Student: The target is the regulatory protein RecX from Desulfuromonas sp., possibly just one domain of it.

Target sequence: MRNSRSTESDPRAAALRLLTGRDRSEAEVQKKLLQFGFSAEQAEDARNYCREYGYLDDQRYALDRARMLIRSGCGVGAKVLLDLRRRGIEESMAQAALAQAGEEFDTLALLQEQLERRFPGFDYRRANDKLKRRVVSYFQRRGYLLDQIFSVLHGNGESS

Starting nanobody, numbered sequentially along the chain: QVQLQESGGGLVQAGGSLRLSCAASGSISEILAMGWYRQAPGKQRELLASILLGGRALYADSVKDRFTISRDNAKNTVYLQINSLKPEDTAVYYCNSLVLGYDGDTGAYWGQGTQVTVSS

In silico complex, binder last:
Amino acid sequence: MRNSRSTESDPRAAALRLLTGRDRSEAEVQKKLLQFGFSAEQAEDARNYCREYGYLDDQRYALDRARMLIRSGCGVGAKVLLDLRRRGIEESMAQAALAQAGEEFDTLALLQEQLERRFPGFDYRRANDKLKRRVVSYFQRRGYLLDQIFSVLHGNGESS
Amino acid sequence: QVQLQESGGGLVQAGGSLRLSCAASGSISEILAMGWYRQAPGKQRELLASILLGGRALYADSVKDRFTISRDNAKNTVYLQINSLKPEDTAVYYCNSLVLGYDGDTGAYWGQGTQVTVSS
């Protein structure tokens, strides 16, 4: 059953309206059009139309999404790949997007900035074990590797 | 039926700027998107910049730091400011509009194109 916000009978216009607010992956647009009650053939036609005119582009979506996740501090590395996979991005495309976006950022500098902001005054040598585990876990959940985390934590408190 | 009128192309030296304009007129229920494309000889037509319904702008990665799209909703007109032009930007620049017709179908309309030539 179509929802009240989708009175559109033309699948192409419906797809374009989904794209007015933000960029979306091919998979998301397909899913939304099926939820609106369009057939799979209608949804494919609408996606082909949007792609023909450049309004739908998984390569652009993946790159922009990776940039946003890294810049905002939501994730790096494997965390970005998992996010892109959930968005339906093809694996080789997701890897390329992460590689390109990752080159635009200094990963250790991002880690350092987040450490200072989220855990002000943290001193690895003075912190108890509970706090140490909390800090390490925080960055691990965001996709940082342990050697990256400890590189920054062991350097915490050095002159900059 | 929808007509697109482009203007603003021409010959410019490398490093220069141009402002392209595109006005839409005719039987329009709703403009879903307006945008600028270009096509160099032997190349495929590529989207450079667009404004979708609601005002969101989209830019090709290759031009996002040099080109700026804007819209005058009252005139159904979009503008493309193209700065720091390079010989590689030489192409025919096309305006496109994706329009919801009164029949409920979405149509695509193209201008005739305006030549931009960048000399070294």
């Amino acid at each position: 059953m179509r929802n009240s916000r989708s009175t559109e009978s033309d699948p192409r216009a419906a797809a374009l309206r989904l794209l007015t607010g933000r960029d979306r992956s091919e998979a998301e647009v397909q899913k939304k059009l099926l939820q609106f009650g369009f057939s799979a053939e209608q949804a494919e036609d609408a996606r082909n139309y949007c792609r023909e005119y450049g309004y739908l582009d998984d390569q652009r979506y993946a790159l922009d999404r990776a940039r946003m996740l890294i810049r905002s501090g939501c994730g790096v590395g494997a965390k970005v790949l998992l996010d892109l996979r959930r968005r339906g991005i093809e694996e080789s495309m997701a890897q390329a997007a992460l590689a390109q976006a990752g080159e635009e950022f200094d990963t250790l500098a991002l880690l350092q900035e987040q450490l200072e902001r989220r855990f002000p005054g943290f001193d690895y040598r003075r912190a108890n074990d509970k706090l140490k585990r909390r800090v390490v876990s925080y960055f691990q959940r965001r996709g940082y590797l342990l050697d990256q985390i400890f590189s920054v934590l062991h350097g915490n408190g050095e002159s900059s | 039926q929808v007509q697109l009128q482009e203007s603003g192309g021409g010959l410019v030296q490398a490093g220069g700027s141009l402002r392209l304009s595109c006005a839409a007129s005719g039987s329009i229920s709703e403009i879903l998107a307006m945008g600028w494309y270009r096509q160099a000889p032997g190349k495929q037509r590529e989207l450079l910049a667009s404004i979708l319904l609601g005002g969101r702008a989209l830019y090709a990665d290759s031009v996002k730091d040099r080109f700026t799209i804007s819209r005058d909703n009252a005139k159904n007109t979009v503008y493309l400011q193209i700065n720091s032009l390079k010989p590689e930007d030489t192409a025919v620049y096309y305006c496109n509009s994706l329009v919801l017709g009164y029949d409920g179908d979405t149509g695509a309309y193209w201008g005739q194109g305006t030549q931009v030539t960048v000399s070294s």

Tutor: Every structure and outcome here is a computed prediction, with no laboratory measurement behind it.

Student: How does the nanobody fare with R56->L/N96->R?

Tutor: It ranks far worse than the start. The binder's R56, in CDR2, hydrogen-bonds to the backbone of target L19 and lies against target R22, while its N96, in CDR3, rests on target Y53. The variant has no reliable pose. Leucine cannot make that side-chain bond and arginine may crowd the tyrosine, but either could be responsible.

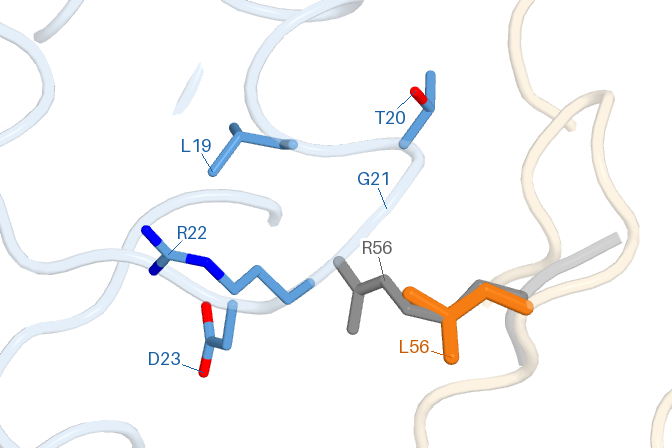
R56->L overlaid on the earlier pose near target L19, T20, G21, R22 and D23, with the old side chain gray, the new one orange and target residues blue. Throughout, dashed lines are the polar contacts of just the one model drawn; a bond that most other predictions lack is treated as absent in the text.

Student: What about L100->I/G107->W, both in CDR3?

Tutor: That also ranks far worse. Binder L100 only grazes target E8 and R17, and binder G107 just brushes target Y49. No dependable pose emerges afterward. Such light contacts explain little, though tryptophan may be too bulky, or the loop may need glycine's flexibility.

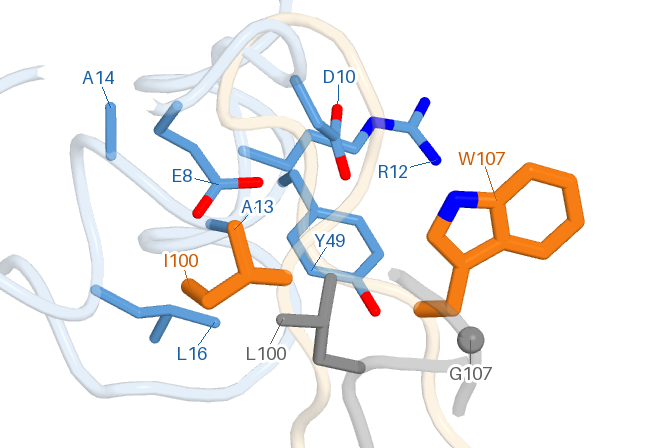
L100->I/G107->W overlaid on the earlier pose near target E8, D10, R12, A13, L16 and Y49.

Student: And A33->R/L98->Q?

Tutor: Far worse again. The binder's A33, in CDR1, sits against target Y55, and its L98, in CDR3, nestles among target L16, Y49, Y53 and Y55. The variant's placement is uncertain. Both replacements bring polar groups to a largely hydrophobic patch, a plausible mismatch, though their effects can't be separated.

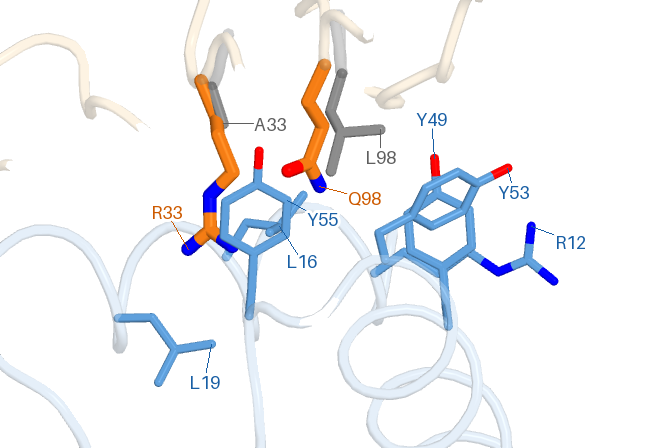
A33->R/L98->Q overlaid on the earlier pose near target R12, L16, L19, Y49, Y53 and Y55.

Student: What happens with E30->D/N96->M?

Tutor: It ranks worse, with no trustworthy pose. Binder E30, in CDR1, forms a salt bridge with target R17, and aspartate keeps the charge but may fall short. Methionine also changes what meets target Y53, so the cause stays open.

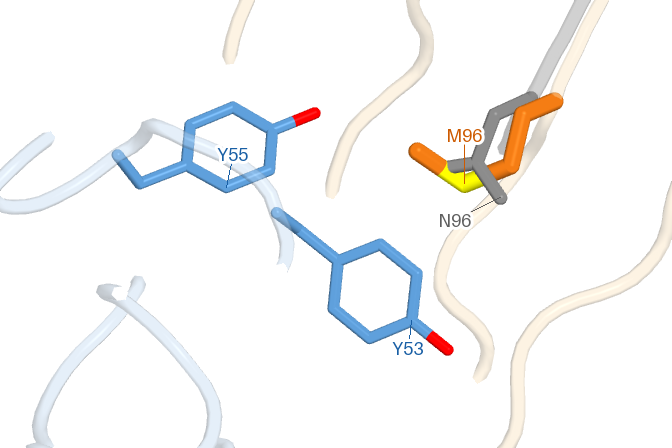
N96->M beside target Y53 and Y55.

Student: Suppose the only replacement is L98->G.

Tutor: The variant ranks worse and has no well-defined pose. Glycine removes the side chain that fills the space among target L16, Y49, Y53 and Y55, which suggests that this packing helps anchor the nanobody. The starting design is still the current lead.

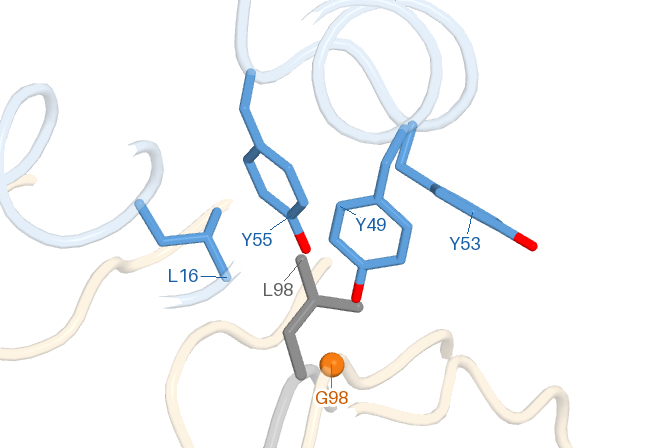
L98->G among target L16, Y49, Y53 and Y55.

Student: How about T106->V, in CDR3?

Tutor: This one ranks far better and becomes the current lead. The binder's threonine hydrogen-bonds to target D10 and the backbone of target A13, and lies against target R12 and Y49. Valine gives up those side-chain bonds, keeps the backbone bond to D10, and packs against R12, A13 and Y49. It has nearly the same shape, with a methyl in place of the hydroxyl, so this spot apparently favors nonpolar contact over those hydrogen bonds.

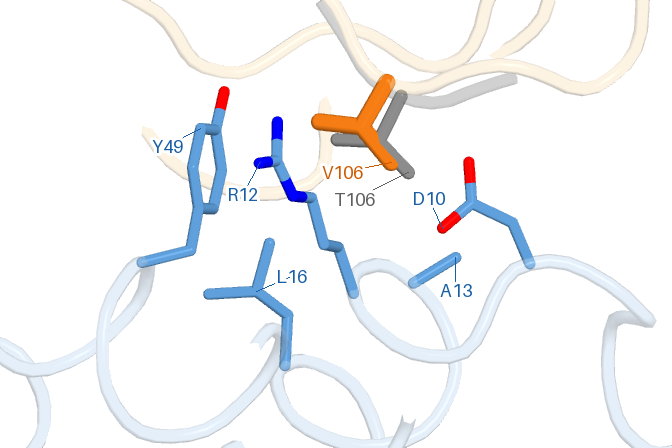
T106->V beside target D10, R12, A13, L16 and Y49.

Student: With V106 carried forward, what does R56->Y/L98->E do?

Tutor: It ranks far worse, and the binder can't be placed with confidence. Arginine's bond to the target L19 backbone and its contacts with target T20 and R22 are at stake, while glutamate puts a charge where leucine meets the target's L16 and tyrosines. Burying a charge is usually costly, but either replacement may contribute.

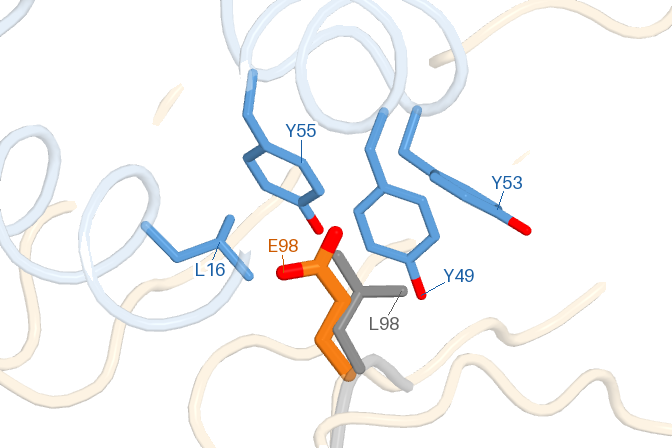
L98->E overlaid on the earlier pose among target L16, Y49, Y53 and Y55.

Student: And D105->Y, in CDR3?

Tutor: It ranks better, so the current lead now has Y105 and V106. The binder's aspartate sits close to target D10, two negative charges together, whereas tyrosine rests against D10. Relief of that repulsion probably helps, perhaps along with the new packing. Elsewhere, binder S50 gains a hydrogen bond to target Y55, although binder D61 comes near the like-charged target D64.

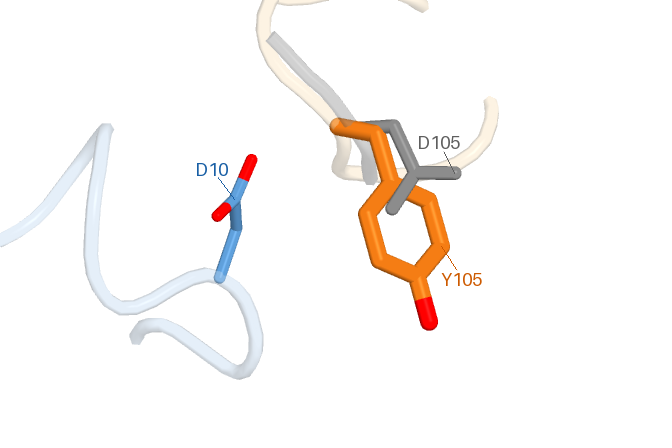
D105->Y beside target D10.

Student: What comes of R56->Y/N96->M?

Tutor: The pair ranks worse than the current lead. Tyrosine lies along target G21, R22 and D23 but lacks arginine's bond to the target L19 backbone. Methionine touches target Y55 as well as Y53, while the binder's framework Y37 stops packing against that Y53. The new contacts seemingly don't repay what is lost, though neither replacement can be blamed alone.

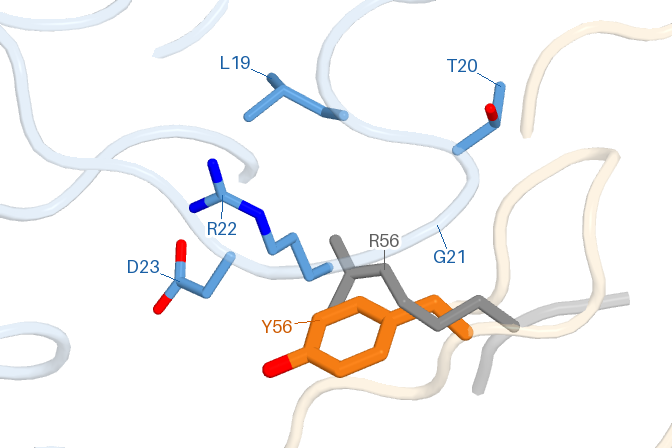
R56->Y beside target L19, T20, G21, R22 and D23.

Student: What if V106->Y is made?

Tutor: It ranks far worse. Valine fits against target R12, A13, L16 and Y49, with a backbone bond to target D10. Tyrosine instead meets target T7, D10 and A13 and hydrogen-bonds to target R17, and the pose shifts. Binder L98 and W110 pick up contacts, but binder S50 loses its bond to target Y55 and binder D61 its salt bridge to target R67. The ring is probably too large for valine's niche.

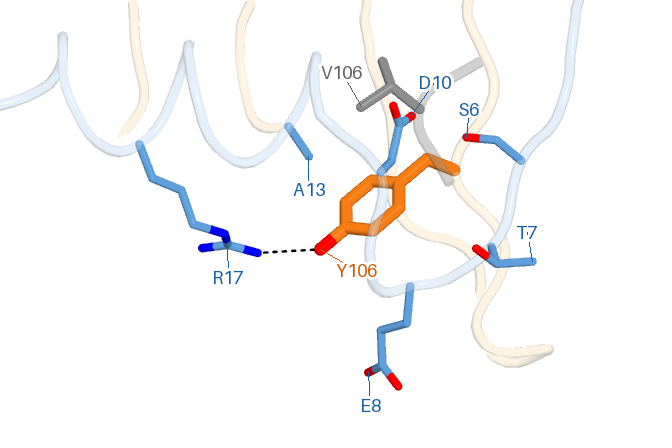
V106->Y, with the old binder overlaid on the new pose, near target S6, T7, E8, D10, A13 and R17.

Student: How does L98->F compare?

Tutor: Far worse than the current lead. Phenylalanine touches the same target residues as leucine, L16, Y49, Y53 and Y55, yet the bond from binder S50 to target Y55 and the bridge from binder D61 to target R67 disappear. The larger ring may disturb how the nanobody sits. Since glycine also ranks below leucine, size seems to matter in both directions.

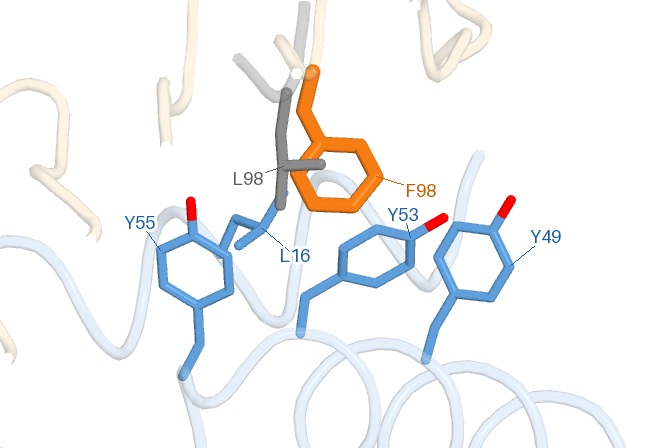
L98->F among target L16, Y49, Y53 and Y55.

Student: And L53->S, in the binder's CDR2?

Tutor: The ranking is about the same, and the current lead keeps leucine. Both side chains only skim target R17 and T20, so the position seems to contribute little.

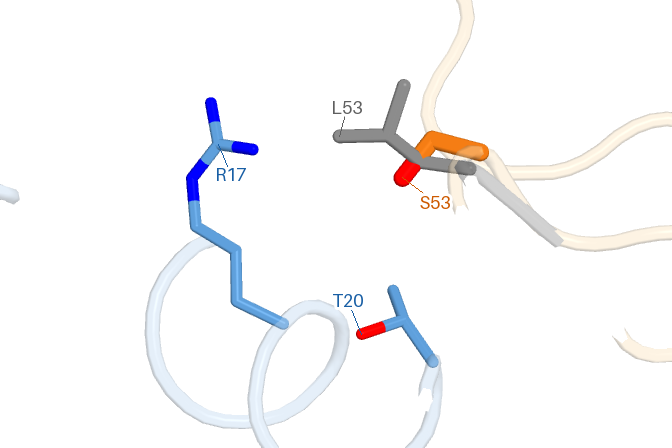
L53->S beside target R17 and T20.

Student: What about A33->T/A57->K?

Tutor: That ranks better, and both replacements join the current lead. Threonine keeps alanine's packing against target Y55 and adds a hydrogen bond to it. Binder position 57, in CDR2, has no consistent target contact before or after. Its neighbor R56 gains packing and a salt bridge with target D23, while nearing the positive target R60, and binder L32 loses touch with target A13. The new polar bonds could explain the gain, but neither replacement is seen alone.

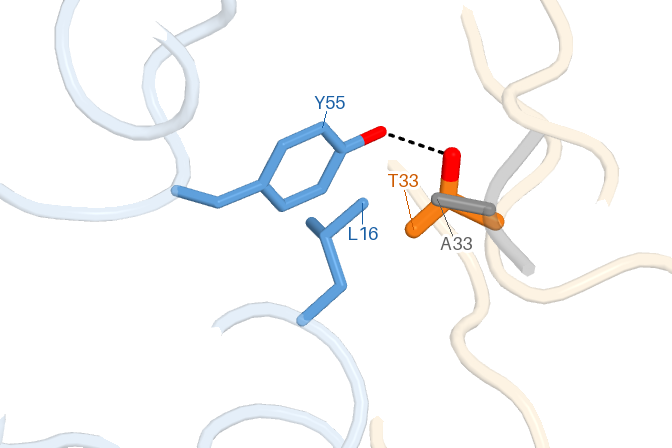
A33->T beside target L16 and Y55.

Student: How does E30->Y/L32->T do, in CDR1?

Tutor: It ranks worse. Glutamate's salt bridge to target R17 goes, and tyrosine finds no lasting contact in exchange. Threonine still meets target L16, as leucine does, but with less hydrophobic surface. Either loss could matter.

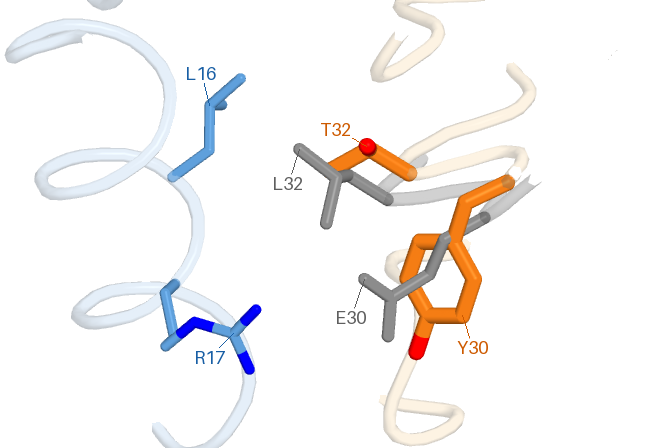
E30->Y/L32->T beside target L16 and R17.

Student: And the binder's L53->V?

Tutor: It comes out roughly level, leaving the current lead unchanged. Valine rests on target T20 just as leucine does. Together with the serine variant, that suggests a tolerant position.

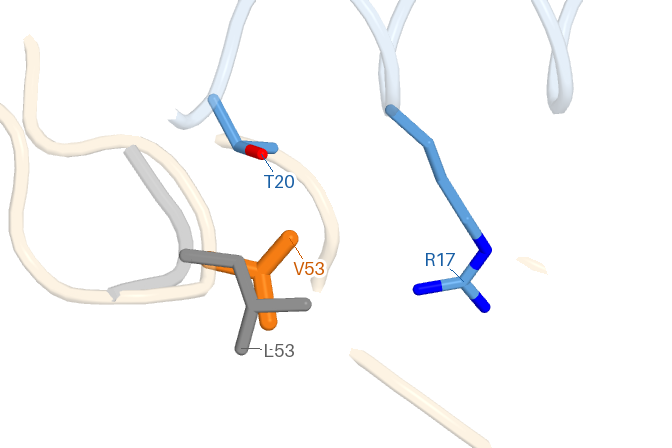
L53->V beside target R17 and T20.

Student: What does S50->Y/L52->I give, in CDR2?

Tutor: A variant that ranks worse. Tyrosine still lies against target Y55 but lacks serine's hydrogen bond to it. Isoleucine also keeps contact with Y55, while trading target T20 for L19. Binder R56 loses its salt bridge to target D23, and new contacts from binder L32, L53 and A108 apparently don't compensate.

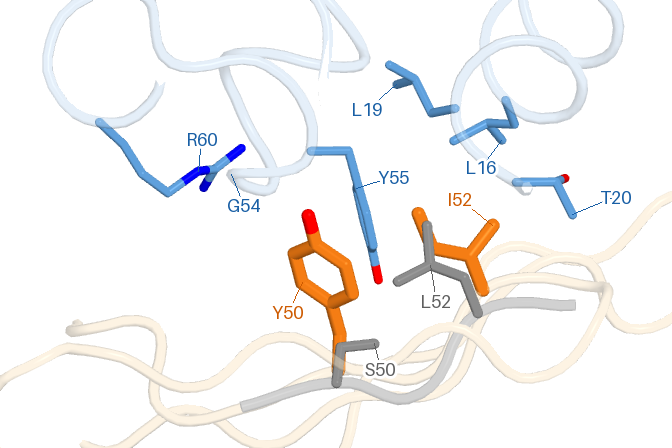
S50->Y/L52->I beside target L16, L19, T20, G54, Y55 and R60.

Student: And S50->F/L58->I, also in CDR2?

Tutor: This ranks far worse. Phenylalanine touches target Y55 but has no hydroxyl to bond with it. Leucine at binder position 58 contacts target Y55 and R60, whereas isoleucine keeps only R60. Both variants with a ring at position 50 lose serine's bond, hinting that a small polar residue suits it, though each carries a second replacement.

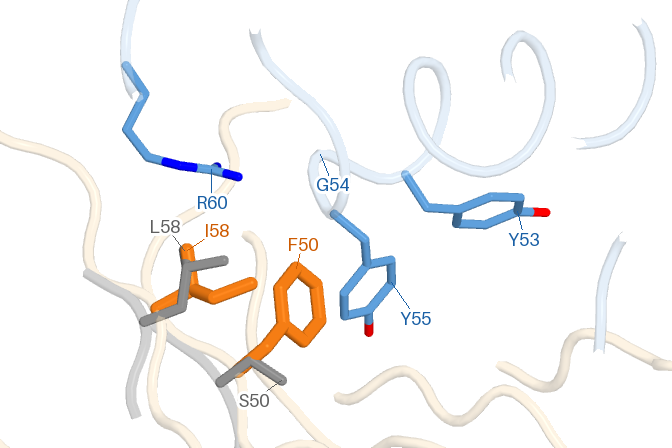
S50->F/L58->I beside target Y53, G54, Y55 and R60.

Student: Which design is best overall?

Tutor: The one carrying A33->T/A57->K/D105->Y/T106->V. It ranks far better than the start, and its interface is predicted with confidence.

Its sequence: QVQLQESGGGLVQAGGSLRLSCAASGSISEILTMGWYRQAPGKQRELLASILLGGRKLYADSVKDRFTISRDNAKNTVYLQINSLKPEDTAVYYCNSLVLGYDGYVGAYWGQGTQVTVSS

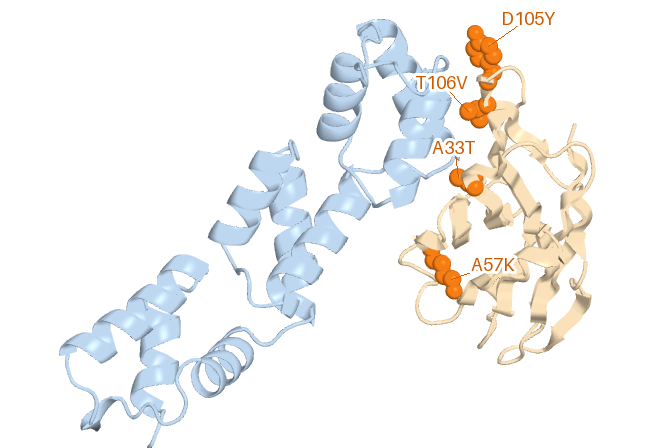
The whole final complex, with the target pale blue, the binder pale orange and the side chains that differ from the start as orange spheres.

Student: So what does this target want from a binder?

Tutor: The predictions favor closely fitted hydrophobic side chains over the target's L16, Y49, Y53 and Y55. On the binder, that means leucine at 98 and valine at 106, which also reaches target R12 and A13. Next door, they prefer tyrosine at 105 to a negative charge facing target D10.

Around that core, the best design surrounds target Y55 with binder L52 and L58 and the small hydrogen-bonding T33 and S50. Target Y53 is held by binder Y37, N96, A108 and W110. Salt bridges join binder E30, R56 and D61 to target R17, D23 and R67, respectively. The evidence for these positions is softer, coming from paired replacements or contacts alone. Binder position 53 tolerates serine or valine.

The predictions most clearly disfavor a ring at binder position 98 or 106 and an empty space at 98. More tentatively, they argue against polar or charged residues at 98, bulk at 50 or 107, and giving up E30 or R56.